# Designing a minibinder against Cryptosporidium prefoldin subunit 4

A tyrosine projects from a helix of Cryptosporidium prefoldin subunit 4, and a 64-residue minibinder gathers its side chains around the ring. The structures and binding outcomes here are all computer predictions, not measurements.

Target sequence: MGSNEIGTGIEINYEDQKQINKFSSLLYYKTALTTKYNNLKEKLQTYQDATEEVTLSMDSDKLLLKIGESFFLATEDEVMKVIEEYKDETISKVMELSDKLSNIETEMSRLKTDLYAKFGSNINLDE

Starting binder: QSAFEKLRPLEKNGVTEEDFREFKDDFFSLVADDDDDDEFAAEFTEDSLLTAFIFLWIFFFGLL

This is the structural model for those sequences.
């Protein structure tokens, strides 16, 4: 058998196969990035919660910071600075992933339009 | 190659190991272009990609 088929016998040429593979790759990549995006948003919330915990601490000179694999005794001001730096870095990564996800969705939408125009109701590209 | 035994149902519709290899290459090209996150890239094995490829063909393109 030398050609690929969709449904009960719709023949797929080489260009169609390339579009199908590209859409499939983008969808799988989008799924993985969405998980990473959601995990970063949760991490951002954790940093915001940590700020509240540090502010409510009664022992401001007895906080522990992890730097690499080491822990250091730190003041409230030192801990807040580190948390702020991690928070800013996380925000930057979230925005970057948001932009990537938007671009992926645009490209998938173009491919989806082309594939539906050719194959119609014989495919279902809804997520 | 036992990793490709999962492709047998798709082969009767003309979906081959070469088609999977092209999908895998496309996917890792996207990941390589993306970032420096080696931990993220390491999450994707050939088996996980093969499972996704089979699912996408069956679910979205109605091959079975």
């Amino acid at each position: 058998m030398g050609s690929n088929e969709i449904g009960t016998g719709i023949e797929i040429n080489y260009e169609d196969q390339k579009q199908i593979n590209k859409f499939s790759s983008l969808l799988y990549y989008k799924t993985a990035l969405t998980t990473k995006y959601n995990n970063l948003k949760e991490k951002l919330q954790t940093y915001q919660d940590a700020t509240e915990e540090v502010t409510l601490s009664m022992d401001s000179d007895k906080l522990l910071l992890k730097i690499g694999e080491s822990f250091f005794l730190a003041t409230e001001d030192e801990v807040m600075k580190v948390i702020e730096e991690y928070k800013d870095e996380t925000i930057s990564k979230v925005m970057e992933l948001s932009d990537k996800l938007s671009n992926i969705e645009t490209e998938m939408s173009r491919l989806k339009t082309d594939l539906y125009a050719k194959f119609g109701s014989n495919i279902n590209l809804d997520e | 190659q036992s990793a490709f035994e999962k492709l047998r149902p798709l082969e009767k519709n003309g979906v081959t190991e070469e088609d999977f290899r092209e999908f895998k290459d496309d996917f890792f090209s996207l990941v390589a272009d993306d970032d420096d996150d080696d931990e993220f890239a390491a999450e994707f094995t050939e088996d996980s990609l093969l499972t996704a490829f089979i699912f996408l063909w069956i679910f979205f393109f109605g091959l079975l």

That tyrosine is the target's Tyr28. All mutations are in the binder, and each variant is compared with the baseline, the best design so far.

## 1. What does L56Q do in helix 4?

Predicted affinity is higher, and this variant becomes the baseline. Leu56 packs against the target's Ser24 and Leu27. Glutamine keeps that packing and hydrogen-bonds to Ser24's side chain and backbone, so an amide seems to suit this partly polar spot.

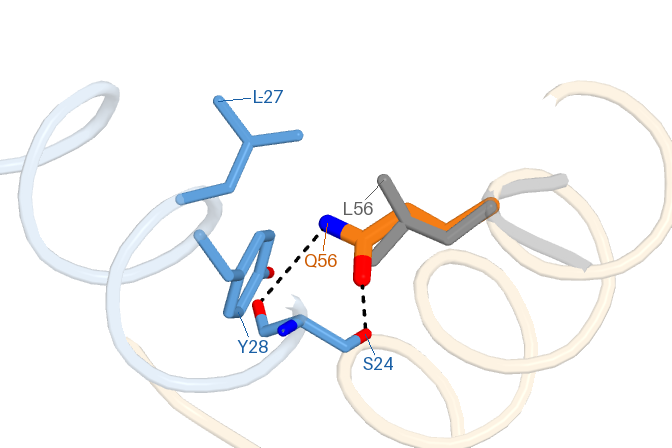
L56Q beside target Ser24, Leu27 and Tyr28, with the old side chain gray, the new one orange and target residues blue. Only one of the repeated predictions is pictured each time, with dashes for its possible hydrogen bonds; the description keeps to bonds found in a majority of the models.

## 2. How do D19S, F23D and F27V fare in helix 2?

Computed binding goes down sharply, leaving no reliable pose. In the baseline, Asp19 hydrogen-bonds to target Gln17 and Asn21, while the binder's Phe23 and Phe27 both meet Tyr28. Removing those rings probably hurts, though the three effects cannot be separated.

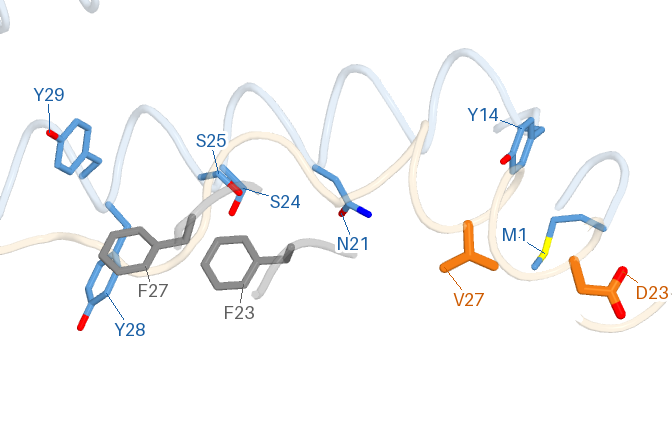
F23D and F27V, laid onto the earlier pose, near target Ser24, Ser25, Tyr28 and Tyr29.

## 3. What follows from E22D in helix 2?

The variant scores level with the baseline and is not kept. Glu22 only grazes target Tyr14, Lys18 and Asn21, and the shorter aspartate is similarly peripheral, brushing Asn21 and Ser25.

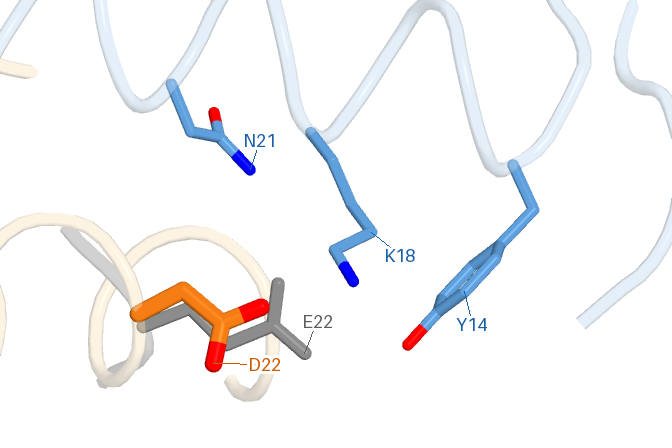
E22D near target Tyr14, Lys18 and Asn21.

## 4. What happens with E18Y, L49K and W57T?

The model finds binding far less likely and cannot place the binder with confidence. Baseline Glu18 touches target Met1, Leu49 rests on Tyr28, and Trp57 covers Ile6, Ile12, Gln17 and Ile20. Putting polar side chains in both hydrophobic helix 4 positions is a plausible cause.

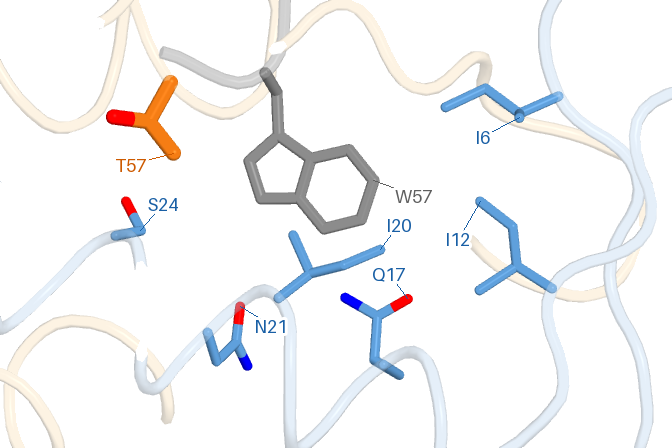
W57T, laid onto the earlier pose, near target Ile6, Ile12, Gln17 and Ile20.

## 5. What about E18T, D19L and W57S?

Predicted affinity is much lower, with no dependable pose. Leucine cannot make Asp19's side-chain hydrogen bond to target Gln17, and serine is too small to cover the isoleucines under Trp57. Either could matter, as could changing Glu18 beside target Met1.

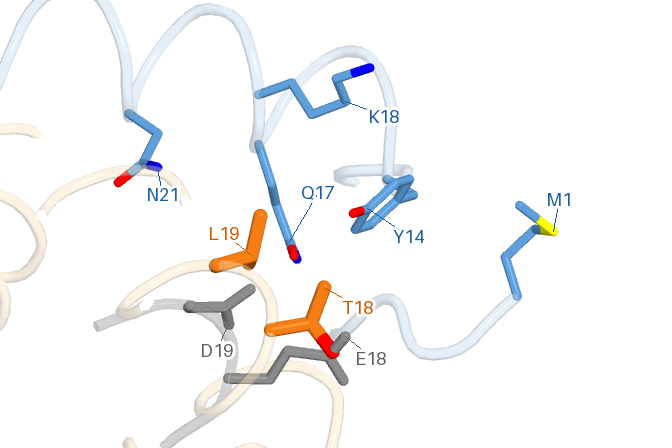
D19L and E18T near target Met1, Gln17 and Asn21.

## 6. How does the pair V31I and F60I compare?

The modelled interaction gets weaker. Ile31 meets target Tyr29 as valine does. In helix 4, Ile60 keeps the contact with target Leu125 and the backbone bond to Asn124, but trades the target's Ile20, Phe23 and Leu27 for Ile123. Its short, branched side chain may lack reach.

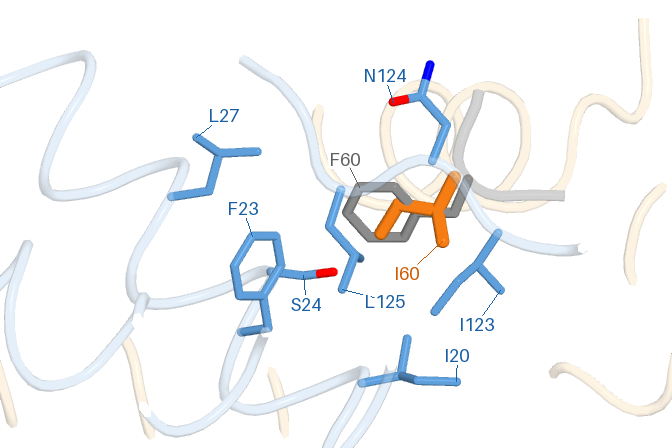
F60I among target Ile20, Phe23, Leu27, Ile123 and Leu125.

## 7. And the pair D26N and F60M?

Computed binding goes up, and both mutations join the baseline. Asn26, like aspartate, merely skims target Asn21, Lys22 and Ser25. Met60 gives up the target's Phe23 and Leu27 but keeps Ile20, Leu125 and the Asn124 backbone bond, perhaps because it is long and flexible. Binder Glu22 also gains a salt bridge to target Lys18. Neither mutation can be credited alone.

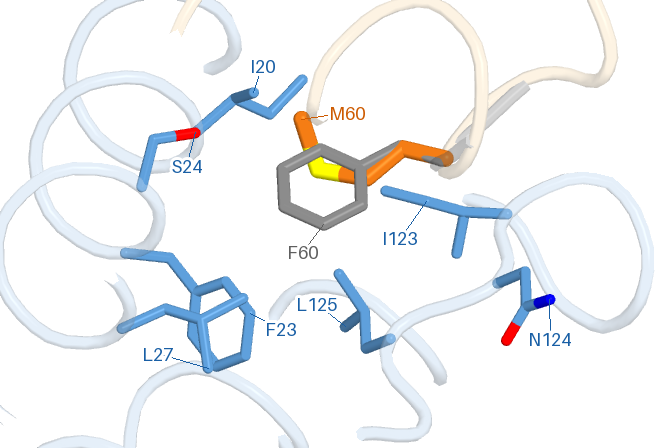
F60M near target Ile20, Asn124 and Leu125.

## 8. What do F27I, L49E and F61T do together?

The variant scores far below the baseline, and its placement is uncertain. Baseline Phe27 and Leu49 both lie against target Tyr28, while Phe61 in helix 4 nestles among Ile6, Ile10, Ile12, Ile20 and Ile123. Smaller or charged replacements probably erode both patches.

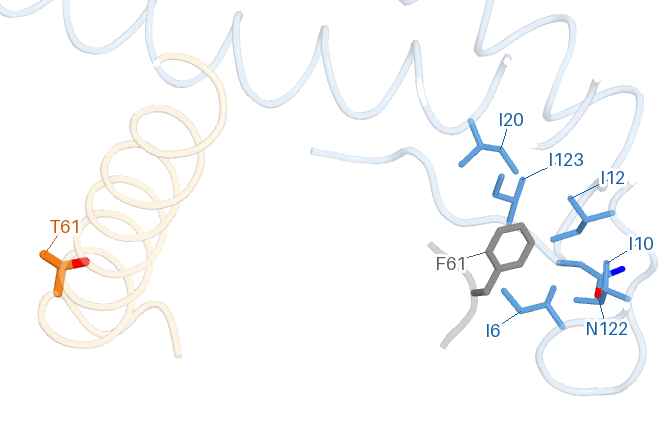
F61T, laid onto the earlier pose, among target Ile6, Ile10, Ile12, Ile20 and Ile123.

## 9. Where do D34G, D37E and F59L lead?

Predicted affinity is about unchanged, so the baseline stands. Gly34 swaps a salt bridge with target Lys100 for a backbone hydrogen bond, and the loop's Glu37 loses the bridge to Lys36. Leu59, like phenylalanine, hardly reaches target Asn124. New contacts between binder Asp36 and target Tyr29 may compensate, or these bridges may contribute little.

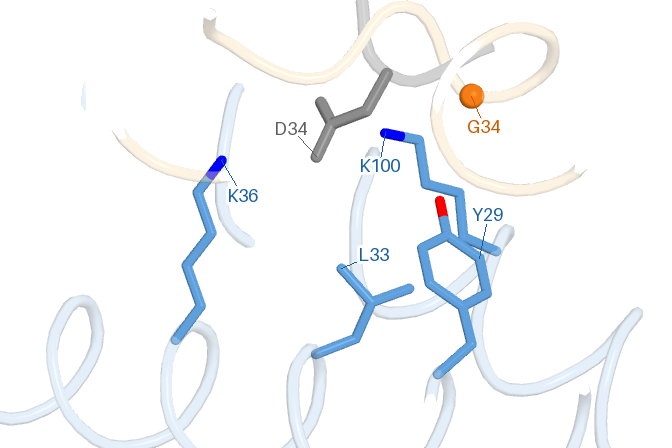
D34G near target Tyr29, Lys36 and Lys100.

## 10. What comes of E22Q, F40Y and F44A?

The modelled interaction gets much weaker, and no trustworthy pose emerges. Baseline Phe40 in helix 3 covers target Ala32, Leu33 and Lys36, and the loop's Phe44 spans Tyr28 and Ala32. An added hydroxyl and a deleted ring could disrupt this packing. Gln22 also lacks the charge to pair with target Lys18.

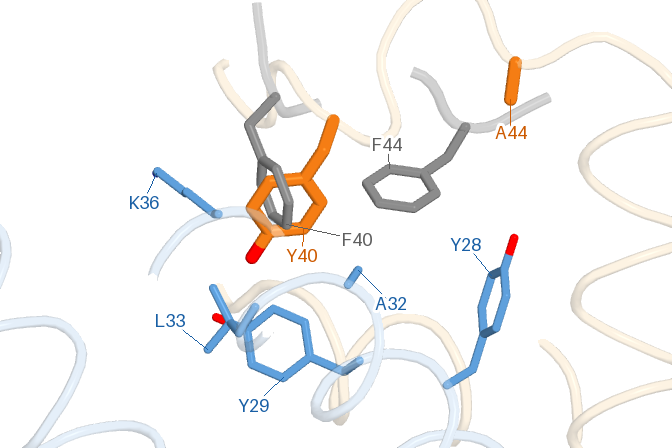
F40Y and F44A, laid onto the earlier pose, near target Tyr28, Ala32, Leu33 and Lys36.

## 11. What does F27W do alone?

Computed binding goes down steeply. Tryptophan keeps phenylalanine's packing on target Tyr28 and Tyr29 and reaches Ala32. However, binder Asn13, Glu22 and Leu30 lose polar links to target Gly7, Lys18 and Tyr29, respectively. The larger ring may nudge the binder out of position.

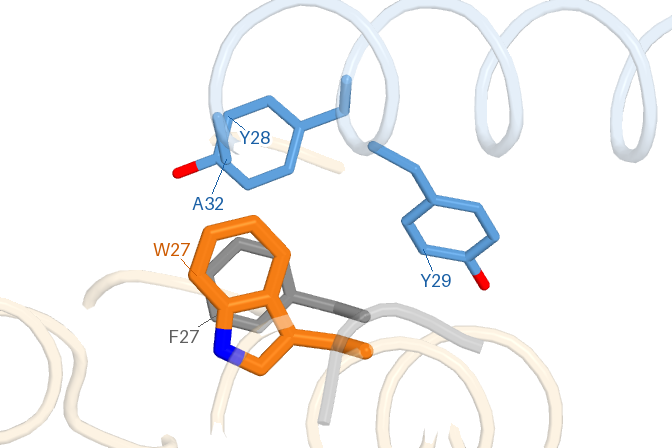
F27W near target Tyr28, Tyr29 and Ala32, with the old binder laid onto the new pose.

## 12. How do E22L, L30P and F61M fare?

This variant is far less likely to bind, by the model, which settles on no pose. Baseline Leu30 lies against target Leu26 and Tyr29, and proline there could distort helix 2. Leu22 cannot bond to target Lys18 or Asn21 as glutamate does, and Met61 may fit the isoleucine cluster poorly. Their shares are unknown.

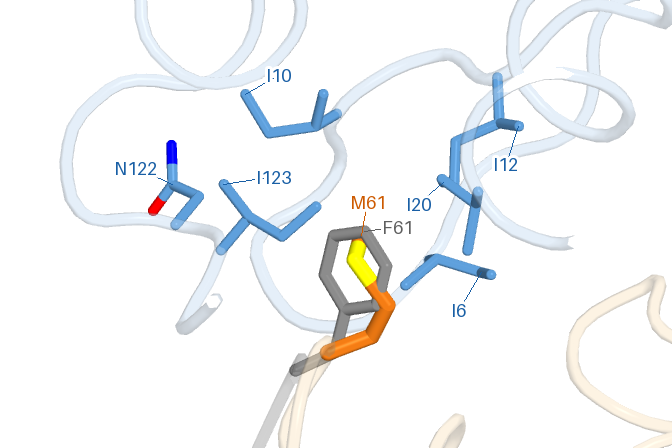
F61M among target Ile6, Ile10, Ile12, Ile20 and Ile123.

## 13. What does F23L do alone?

Predicted affinity is far lower, and the pose becomes unreliable. The binder's Phe23 lies across target Ser24, Ser25 and Tyr28, with its backbone bonded to Ser25. Leucine is hydrophobic too, so the ring's size and flat shape appear to matter.

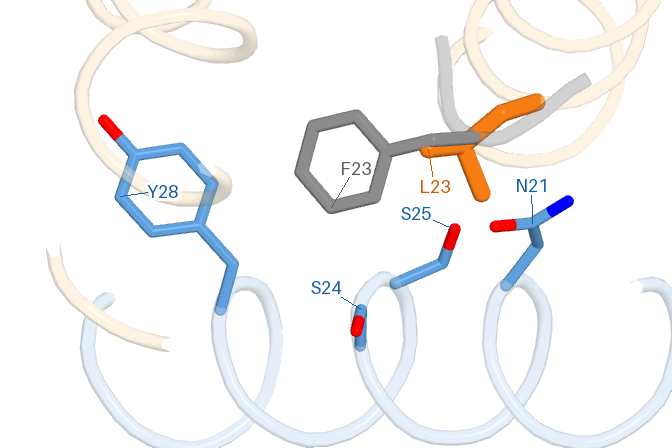
F23L, laid onto the earlier pose, near target Ser24, Ser25 and Tyr28.

## 14. What happens with D37V and F40W?

The variant scores below the baseline. Val37 loses the salt bridge to target Lys36, while Trp40 still covers Ala32, Leu33 and Lys36. Variant 9 tolerates losing that bridge, so the bulkier ring may be involved, but the contacts do not settle it.

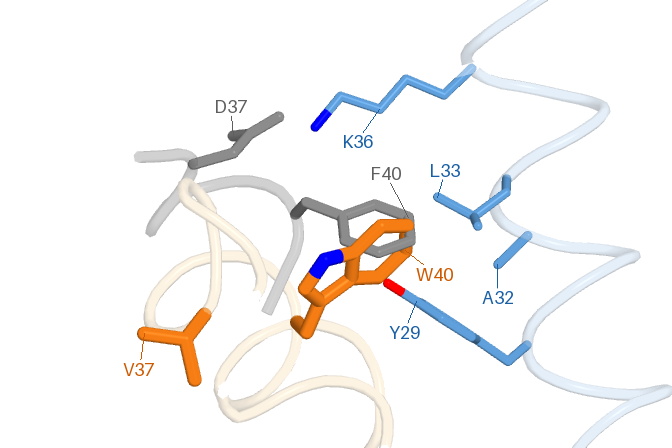
F40W and D37V near target Ala32, Leu33 and Lys36.

## 15. What about S48V, F55D and F59R in helix 4?

The modelled interaction gets stronger, and all three mutations carry forward. Position 48 still only brushes target Tyr28, and position 55 has no lasting contact with either side chain. Arg59 hydrogen-bonds to the backbone of target Asp126, whereas phenylalanine just grazes Asn124. That bond may help, though no variant isolates it.

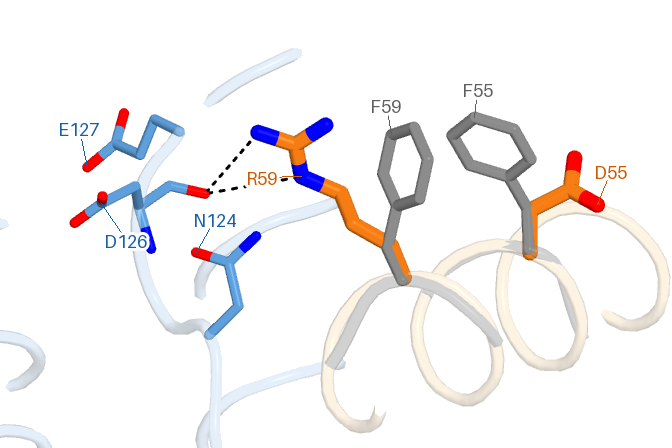
F59R and F55D, shown with target Asn124, Asp126 and Glu127.

## 16. What follows from F40L in helix 3?

Computed binding goes down. Leucine gives up phenylalanine's packing on target Ala32, Leu33 and Lys36 and only skims Tyr29, suggesting it is too short for this surface. The salt bridge to target Lys36 also passes from binder Asp37 to Asp36.

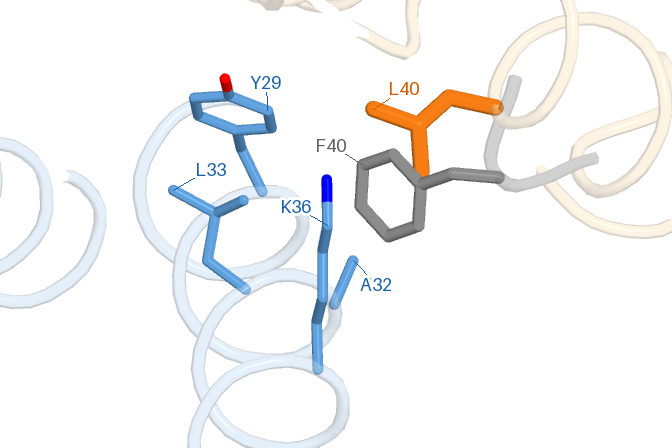
F40L near target Tyr29, Ala32, Leu33 and Lys36.

## 17. What does K12H do in helix 1?

The variant scores about the same and is not adopted. Lys12 makes only glancing contact with target Ser3 and Glu5, and histidine makes none consistently. Binder Gln56 loses its bond to the backbone of target Ser24 without evident cost.

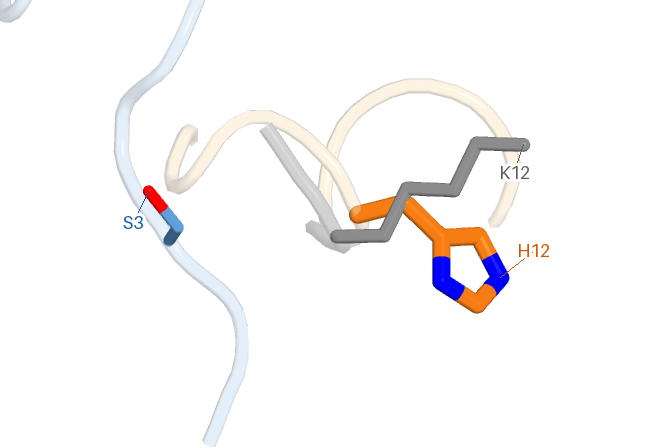
K12H near target Ser3.

## 18. How do P9K, E18D and E22Q compare?

Binding is more likely, by the model, and this variant becomes the baseline. Gln22 keeps glutamate's hydrogen bond to target Asn21 and adds packing there, while Asp18 just reaches Tyr14. Position 9 stays clear of the target, though replacing proline might steady helix 1. These modest contact changes leave the cause open.

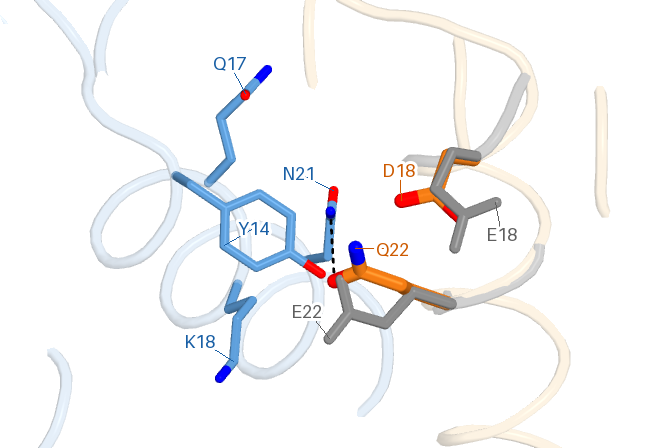
E22Q and E18D near target Tyr14, Lys18 and Asn21.

## 19. What comes of D19E, F27Y and R59K?

Predicted affinity is much lower. Glu19 keeps its hydrogen bond to target Asn21 but loses Gln17, while Lys59 preserves the bond to Asp126's backbone. Tyr27 stays on target Tyr28 but trades Tyr29 for Ala32, and binder contacts with target Lys22, Lys36 and Lys100 disappear. The shift toward Ala32 recalls F27W and suggests crowding, though the other mutations may contribute.

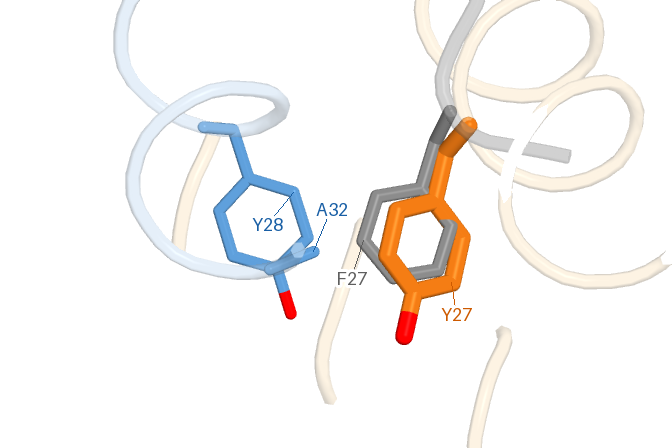
F27Y near target Tyr28 and Ala32, with the old binder laid onto the new pose.

## What does this target want from a binder?

The best design is variant 18, carrying P9K, E18D, E22Q, D26N, S48V, F55D, L56Q, F59R and F60M. It scores far above the starting binder, with a confidently predicted interface.

Final binder: QSAFEKLRKLEKNGVTEDDFRQFKDNFFSLVADDDDDDEFAAEFTEDVLLTAFIDQWIRMFGLL

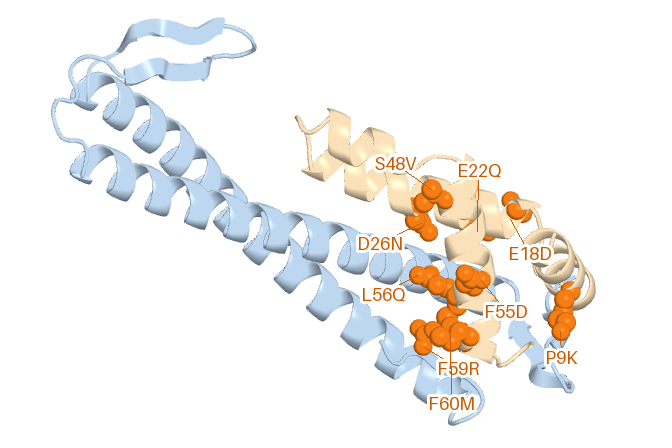
The final complex, with the target pale blue, the binder pale orange and side chains that differ from the start as orange spheres.

The predictions favor phenylalanine at binder positions 23, 27 and 40, along the target helix bearing Tyr28, Tyr29 and Ala32. Single mutations support each choice. Binder Leu30, Phe44 and Leu49 complete this patch, while Trp57 and Phe61 cover the target's isoleucine cluster. Large nonpolar side chains appear preferred at these five, although they are changed only in combinations.

Polar partners seem to suit the remaining surface. Binder Gln56 against target Ser24 has the clearest support. The favored design also pairs its Asp19 and Gln22 with target Asn21 and its Arg59 with Asp126's backbone, and uses flexible Met60 between target Ile20 and Leu125.

The predictions argue against leucine at binder positions 23 and 40, tryptophan at 27 and, less certainly, proline at 30 or small or charged side chains in either hydrophobic patch.